# Nanobody substitutions against an LprI-like domain protein

The target was a lysozyme inhibitor LprI-like N-terminal domain-containing protein from Pseudomonadaceae.

Target sequence: MSVKFSQLLKEAEQEPGSEGKEALKNLKEAKLHWEEFRRTFCLSMSETYGSEWESANESDCRERLTKSFTSDMNHYGY

Starting nanobody (both chains numbered sequentially): QLQLVETGGGLVKPGGSLRLSCVVSGFTDDGLDLAWVRQAPGKELEWVSTIIPLVGKTYYEDSVRGRFTISTDNAKNTLYLQMSSLKPEDTAVYYCARADLFDPRDPSYFDPWGQGTQVTVSS

Folding the sequences together gives this model.
Amino acid sequence: MSVKFSQLLKEAEQEPGSEGKEALKNLKEAKLHWEEFRRTFCLSMSETYGSEWESANESDCRERLTKSFTSDMNHYGY
Amino acid sequence: QLQLVETGGGLVKPGGSLRLSCVVSGFTDDGLDLAWVRQAPGKELEWVSTIIPLVGKTYYEDSVRGRFTISTDNAKNTLYLQMSSLKPEDTAVYYCARADLFDPRDPSYFDPWGQGTQVTVSS
């Protein structure tokens, strides 16, 4: 799914020495923080509107945030 | 090709302990992100634990938190799952898999997978 993010990881891995490792660590850390935000935000929205729409709201929330992230990654190019 | 092989499964009594191993081989980059996933008879896959070594982060499914410990040994290219206080509901085939940072808790994104090792917790 995150083809653009995977490409950024590969580019960081190709950087020699400690700069490449630090860039890779920072990219992974940023992705983990974004995933945690997506998870907790969409859970919160589901709980706040806790109605017959709960499942659809959480799923839809995750989809919208994922599309937004993918769009932002396209901004940075290959 | 990245290959994963699990070992260490077996029969154990409730309250017992086991350590599962997953030997990683093939051409790989540093800092592989790895996970354990299990499947009980007749049940769906259930994510168990994920480790992101480069960041130093570990994740656990709620029912195993405090009882299971995920770790790696880079010198041996091996992933471990130390299981303690085992319960009958822990009975399952345990797989190791390469995790994906899209969602490190969702096995649908993990690839590749090992063949699995059976853990049976019974009196």

All structures and effects on binding described here were computed, and none was tested by experiment.

## D29N, L54W and V55I

D29N in CDR1, with L54W and V55I in CDR2, gave a poorer predicted binder than the start. Asp29 had sat near the like-charged target Glu13, while Leu54 and Val55 lay along a target helix from Leu24 to Leu32. The larger side chains may have crowded that helix, but the variant could not be placed reliably.

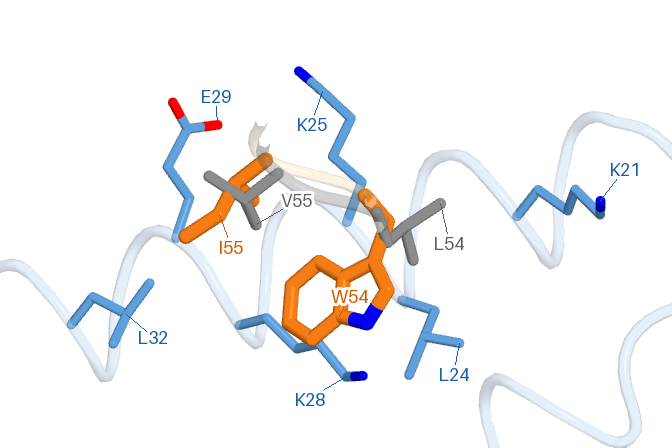
L54W and V55I overlaid on the earlier pose, with old side chains gray, new ones orange, and target residues including Leu24, Lys25 and Glu29 blue. In every panel, a dashed line is a polar contact in that particular model; some don't hold up in repeat predictions, and the text doesn't count them.

## D33K, F102Y and D103N

The predicted effect of D33K, F102Y and D103N was negative. Binder Asp33 and Asp103 had formed salt bridges with target Lys28 and Arg62, respectively, and Phe102 had touched target Met1, Arg38 and Thr66. No dependable complex emerged, although putting a lysine opposite target Lys28 plausibly turned attraction into repulsion.

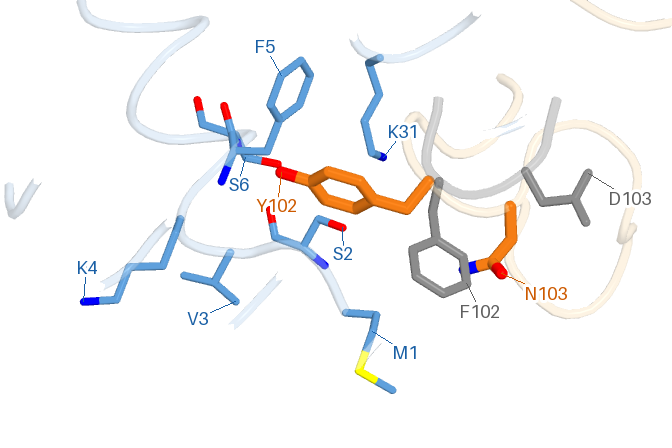
F102Y and D103N overlaid on the earlier pose, with target Met1 through Ser6 and Lys31.

## G31L, I52F and P104W

G31L, I52F and P104W left the prediction about level, so the start remained the incumbent. In CDR1, Leu31 kept glycine's backbone hydrogen bond to target Lys28 and added contact with target Glu13, Pro16 and Lys21. Phe52 met target Leu32, as isoleucine had. In CDR3, Trp104 also reached that leucine and hydrogen-bonded to target Glu35, which proline had only rested against.

The binder shifted, gaining salt bridges to target Lys21 and Glu13 but losing the contacts of its Phe102 with target Arg38 and its Val55 with target Leu32. These changes may have canceled out.

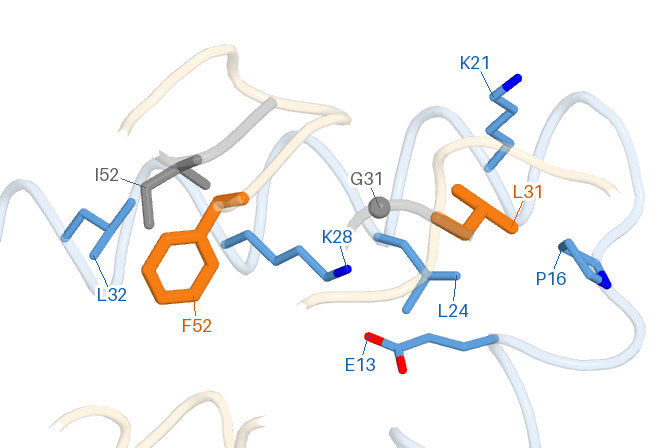
G31L and I52F with target Glu13, Pro16, Lys21, Lys28 and Leu32.

## G31L, L101F and P104W

Combining G31L, L101F and P104W produced a large predicted gain, and this variant became the incumbent. Leu31 nestled against target Leu9, Ala12, Glu13 and Lys21, where glycine had offered no side chain. Phe101 retained leucine's contacts with target Lys28 and Leu32 and extended to target Phe5 and Lys31. Lysine has a long nonpolar stem, so a lysine-rich surface can accommodate an aromatic ring. Trp104 lay against target Leu32 and hydrogen-bonded to target Glu35.

The binder again shifted: its Phe102 exchanged target Arg38 for Lys31 as a backbone hydrogen-bond partner, and its Asp29 paired with target Lys21. Comparison with the previous variant suggested that Phe101 mattered, but position 52 also differed.

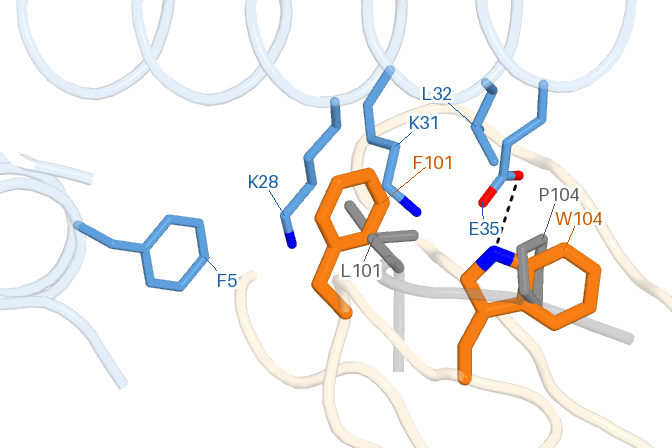
L101F and P104W with target Phe5, Lys28, Lys31, Leu32 and Glu35.

## I52L, V55L and W104F

The calculation strongly disfavored I52L, V55L and W104F. Binder Ile52 and Trp104 had shared target Leu32, and Val55 had touched target Lys28 and Glu29. The new contacts were uncertain, but these conservative-looking substitutions moved the side-chain branch points in CDR2 and removed the indole NH suited to target Glu35.

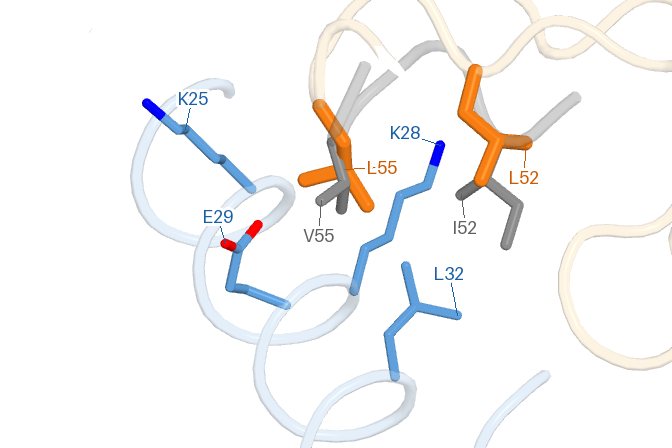
V55L and I52L with target Lys25, Lys28, Glu29 and Leu32.

## P53E, V55I and S108E

With P53E, V55I and S108E, the design was far inferior by the score. Neither Pro53 nor Ser108 of the binder had touched the target consistently, and the variant had no trustworthy placement, so contacts did not explain the result. Losing proline may have loosened CDR2, or isoleucine may have fitted poorly against target Lys28 and Glu29.

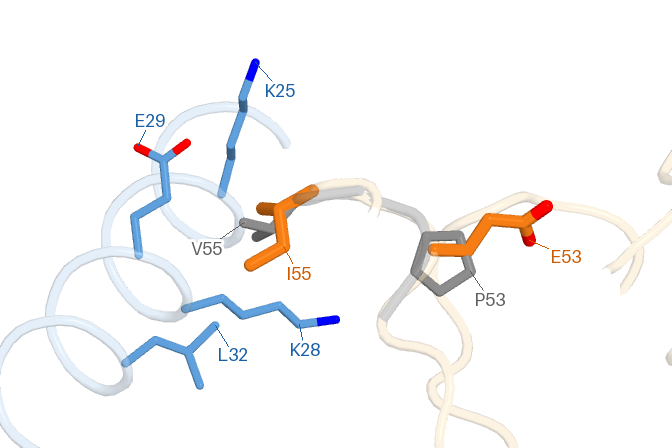
V55I and P53E with target Lys25, Lys28, Glu29 and Leu32.

## L31V, L54D and V55L

A large predicted loss followed L31V, L54D and V55L. Binder Leu31 had reached target Leu9 and Ala12, and Leu54 had covered target Lys21, Leu24 and Lys25. The new arrangement was unresolved. Valine may have been too short, and although aspartate could complement the lysines, it would be costly to bury against a leucine.

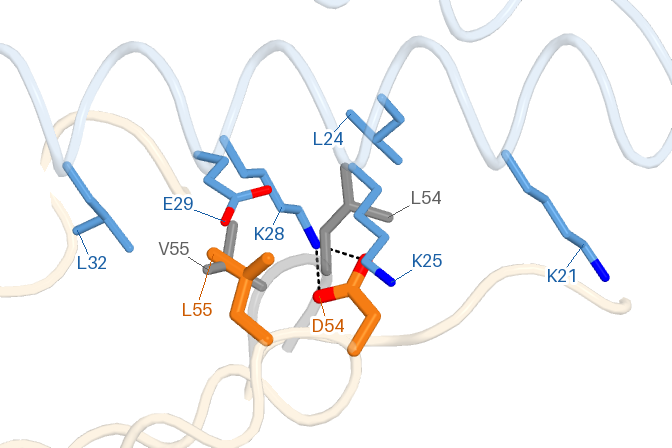
V55L and L54D with target Lys21, Leu24, Lys25, Lys28 and Glu29.

## F27S, F101S and F102I

F27S, F101S and F102I made a much poorer predicted binder. Its Phe27 had leaned on target Glu13, while Phe101 and Phe102 both met target Phe5 and Lys31, with Phe102 also reaching target Met73. The variant found no convincing position, perhaps because serine and isoleucine could not replace so much aromatic surface.

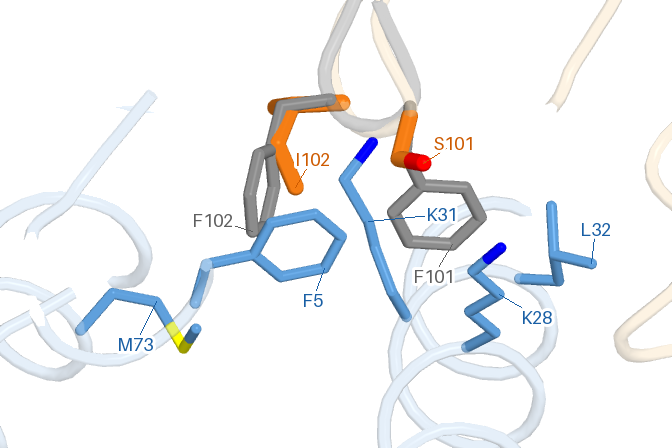
F102I and F101S overlaid on the earlier pose, with target Phe5, Lys31 and Met73.

## L34F, I52F and Y109G

The variant carrying L34F, I52F and Y109G was superior by the score and became the incumbent. Phe52 took over isoleucine's contact with target Leu32, offering it a broader face. Binder positions 34 and 109 had no persistent target contact before or after.

Elsewhere, the binder's own Leu32 gained contact with target Leu9, and its Val55 with target Lys25, suggesting a subtle rearrangement of the loops. I52F had also appeared in a neutral variant and could not take sole credit.

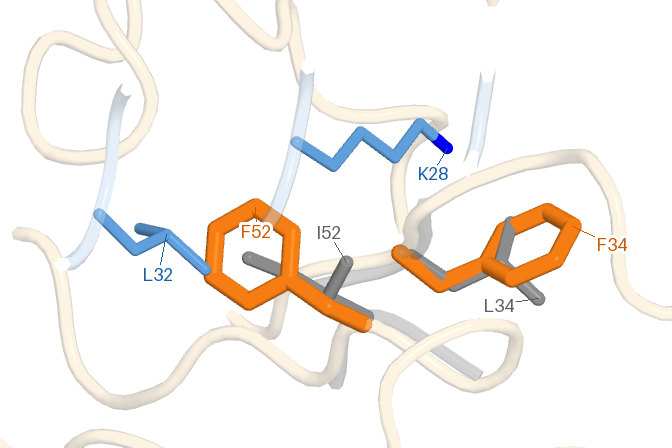
I52F and L34F with target Lys28 and Leu32.

## D30T, L32V and F102Y

D30T, L32V and F102Y were disfavored by the calculation. Thr30 only grazed target Lys21, where aspartate had made a salt bridge. The shorter Val32 lost target Leu9, as did the neighboring binder Leu31. Tyr102 preserved phenylalanine's contacts, so the CDR1 substitutions seemed the likelier cause, though a penalty for the added hydroxyl remained possible.

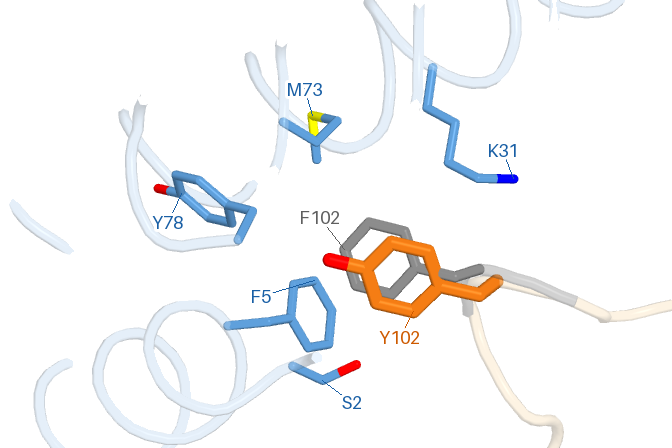
F102Y with target Ser2, Phe5, Lys31, Met73 and Tyr78.

## R98E, W104H and R105P

The predicted effect of R98E, W104H and R105P was strongly negative. Binder Arg98 had only brushed target Leu9, and Arg105 had sat near the like-charged target Arg38. Any relief of that repulsion may have been outweighed by a smaller ring against target Leu32 and Glu35, or by proline constraining CDR3. The model was too uncertain to distinguish these.

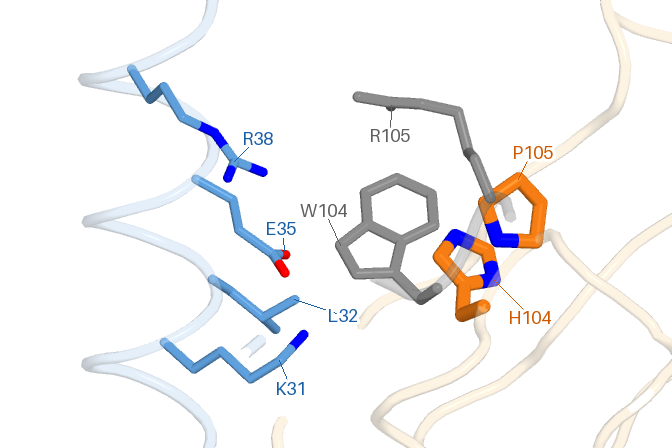
W104H and R105P with target Lys31, Leu32, Glu35 and Arg38.

## D29A, V55D and W104M

D29A, V55D and W104M brought a steep predicted loss. Alanine could not keep the salt bridge from binder Asp29 to target Lys21, and methionine lacked tryptophan's donor for target Glu35. Binder Val55 had touched target Lys25 and Glu29, so an aspartate there risked repelling the glutamate, though no reliable structure confirmed this.

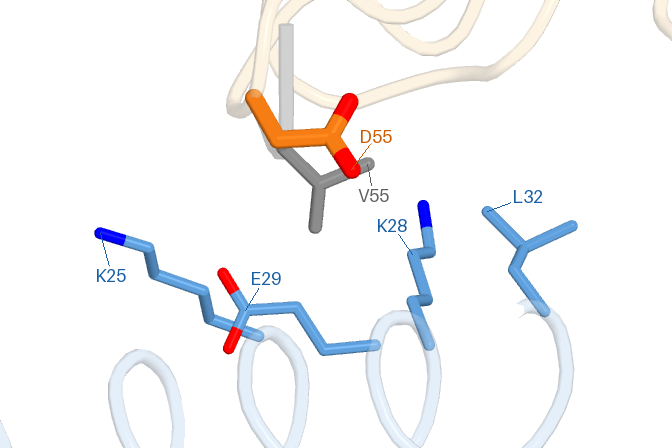
V55D overlaid on the earlier pose, with target Lys25, Lys28, Glu29 and Leu32.

## L31D, R98Y and W104F

By the score, L31D, R98Y and W104F were far inferior to the incumbent. Binder Leu31 had occupied a partly nonpolar patch around target Leu9, Ala12 and Leu24, whereas Arg98 was peripheral. With the new geometry undetermined, likely liabilities were a charge in that patch and the loss of tryptophan's hydrogen bond to target Glu35.

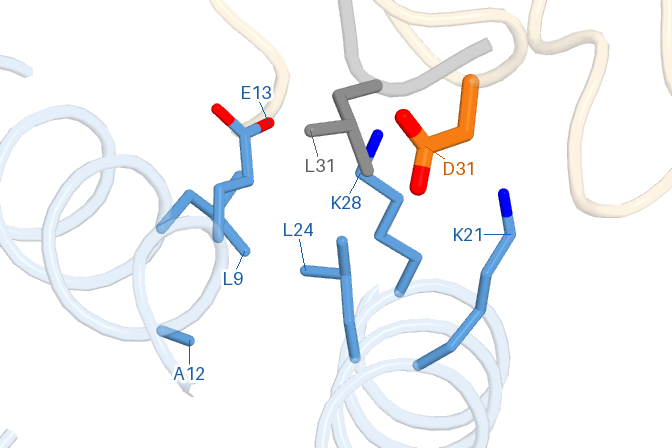
L31D with target Leu9, Ala12, Glu13, Lys21 and Leu24.

## F52I, V55G and W104F

The calculation heavily disfavored F52I, V55G and W104F. Binder Phe52 and Trp104 had both covered target Leu32, and Val55 had rested on target Lys25 and Glu29. Every replacement was smaller, which probably thinned the packing along this helix, although the variant's placement was doubtful.

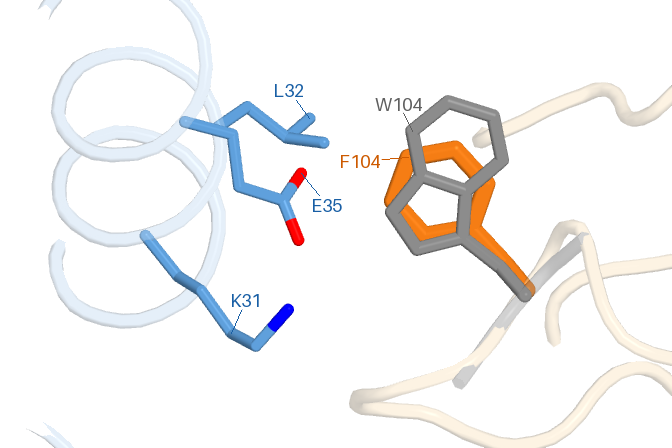
W104F overlaid on the earlier pose, with target Lys31, Leu32 and Glu35.

## F52I, F101L and W104P

Restoring starting residues through F52I, F101L and W104P gave a far poorer predicted binder. The removed rings had together spanned target Phe5, Lys28, Lys31, Leu32 and Glu35. No well-defined complex remained, suggesting that the other retained substitutions could not sustain the interface alone.

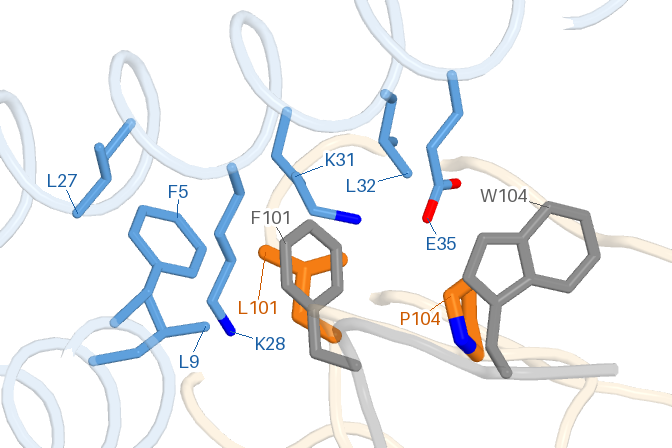
F101L and W104P with target Phe5, Lys28, Lys31, Leu32 and Glu35.

## L31D, F52I and F101L

L31D, F52I and F101L led to a large predicted loss. Asp31 kept the backbone hydrogen bond to target Lys28 and formed a salt bridge with target Lys21, but it lost target Leu9 and Ala12 and sat near the like-charged target Glu13. Ile52 still touched target Leu32, while Leu101 no longer reached target Lys31.

Binder Phe27, Leu32 and Val55 also lost contacts. The new salt bridge apparently could not offset the repulsion and reduced packing.

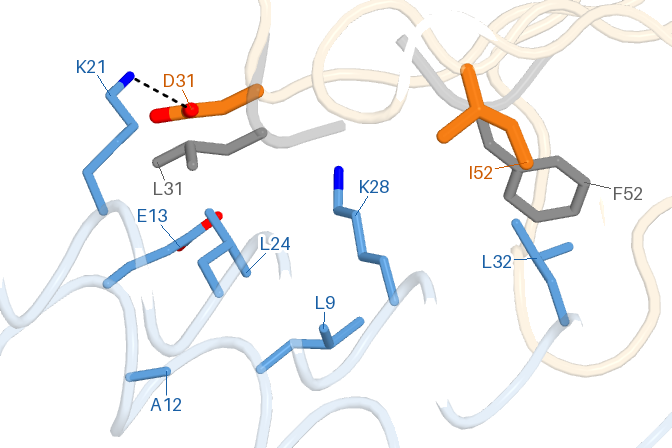
L31D and F52I with target Leu9, Ala12, Glu13, Lys21 and Leu32.

## F27L, F52H and F101H

For F27L, F52H and F101H, the predicted effect was sharply negative. Binder Phe27 had met target Glu13, Phe52 target Leu32, and Phe101 target Phe5, Lys28 and Lys31. The new contacts could not be assigned, but histidine is smaller and more polar than phenylalanine and may have suited those nonpolar surfaces less well.

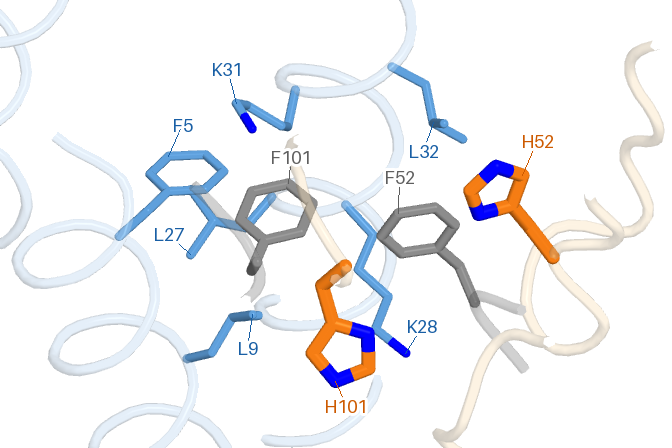
F101H and F52H with target Phe5, Lys28, Lys31 and Leu32.

## L54V, Y59R and F102P

The variant with L54V, Y59R and F102P was much inferior by the score. Val54 kept target Lys25 but fell short of target Lys21 and Leu24. Arg59 replaced tyrosine's packing against target Leu32 with a hydrogen bond to that residue's backbone.

Pro102 still touched target Phe5 and Lys31 and added target Ser2 and Ser6, but lost target Met73 and the backbone hydrogen bond to target Lys31. CDR1 also shed contacts, so the cost seemed spread across the interface.

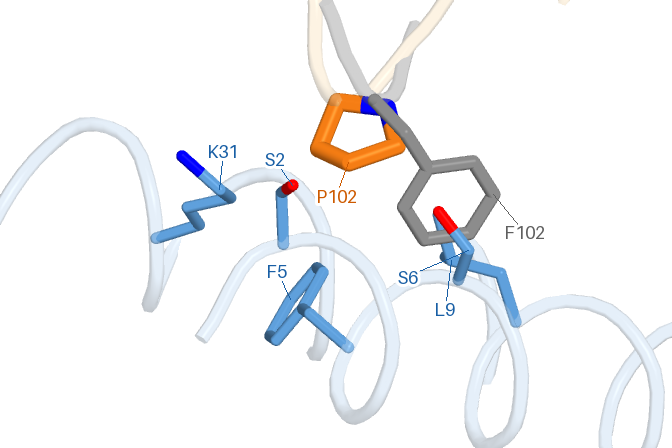
F102P with the old binder overlaid on the new pose, beside target Ser2, Phe5, Ser6, Leu9 and Lys31.

## L54V, Y59D and F102P

L54V, Y59D and F102P were strongly disfavored by the calculation. Aspartate replaced the tyrosine that had lain against target Leu32, and no credible binding geometry emerged. Either charge at binder position 59 thus accompanied a large predicted loss, but the shared L54V and F102P could have accounted for both.

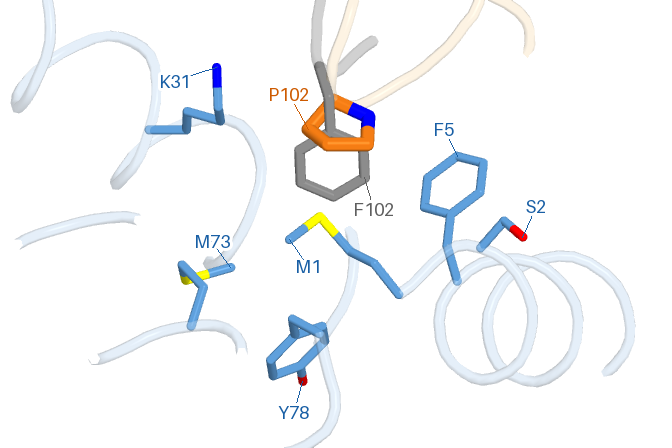
F102P with target Met1, Ser2, Phe5, Lys31, Met73 and Tyr78.

## G31L, L34F, I52F, L101F, P104W and Y109G together

The best design carried these six substitutions and was a far better predicted binder than the start, with moderate confidence in its modeled interface.

Final sequence: QLQLVETGGGLVKPGGSLRLSCVVSGFTDDLLDFAWVRQAPGKELEWVSTIFPLVGKTYYEDSVRGRFTISTDNAKNTLYLQMSSLKPEDTAVYYCARADFFDWRDPSGFDPWGQGTQVTVSS

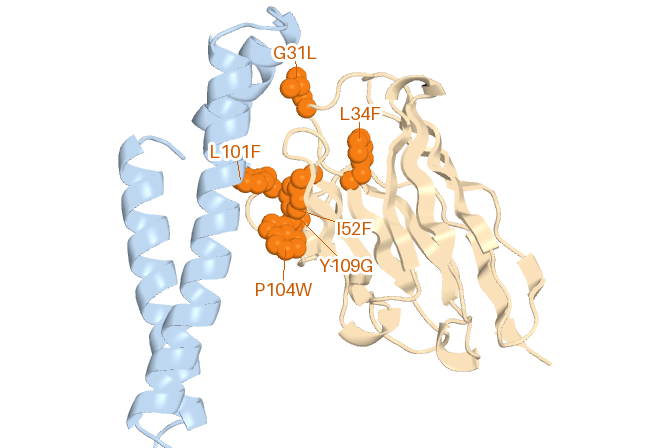
The final complex, with the target pale blue, the binder pale orange, and side chains that differ from the start as orange spheres.

The predictions favored broad nonpolar coverage of the target's helices, though no substitution was tested alone. In CDR1, that meant leucines at 31 and 32 near target Leu9 and Phe27 against target Glu13. Around them, binder Asp29 and Asp30 paired with target Lys21, and Asp33 with target Lys28.

In CDR2, the favored design placed aromatic Phe52 and Tyr59 against target Leu32, with aliphatic Leu54 and Val55 around target Lys25. In CDR3, it had phenylalanines at 101 and 102 against target Phe5 and Lys31, and tryptophan at 104 to cover target Leu32 while hydrogen-bonding to target Glu35.

The predictions disfavored combinations that shrank those rings, shortened the contacting leucines, put charges at binder positions 31, 54 or 59, or removed the CDR1 aspartates. Every variant that replaced Val55 or Trp104, even conservatively, was also a poorer predicted binder.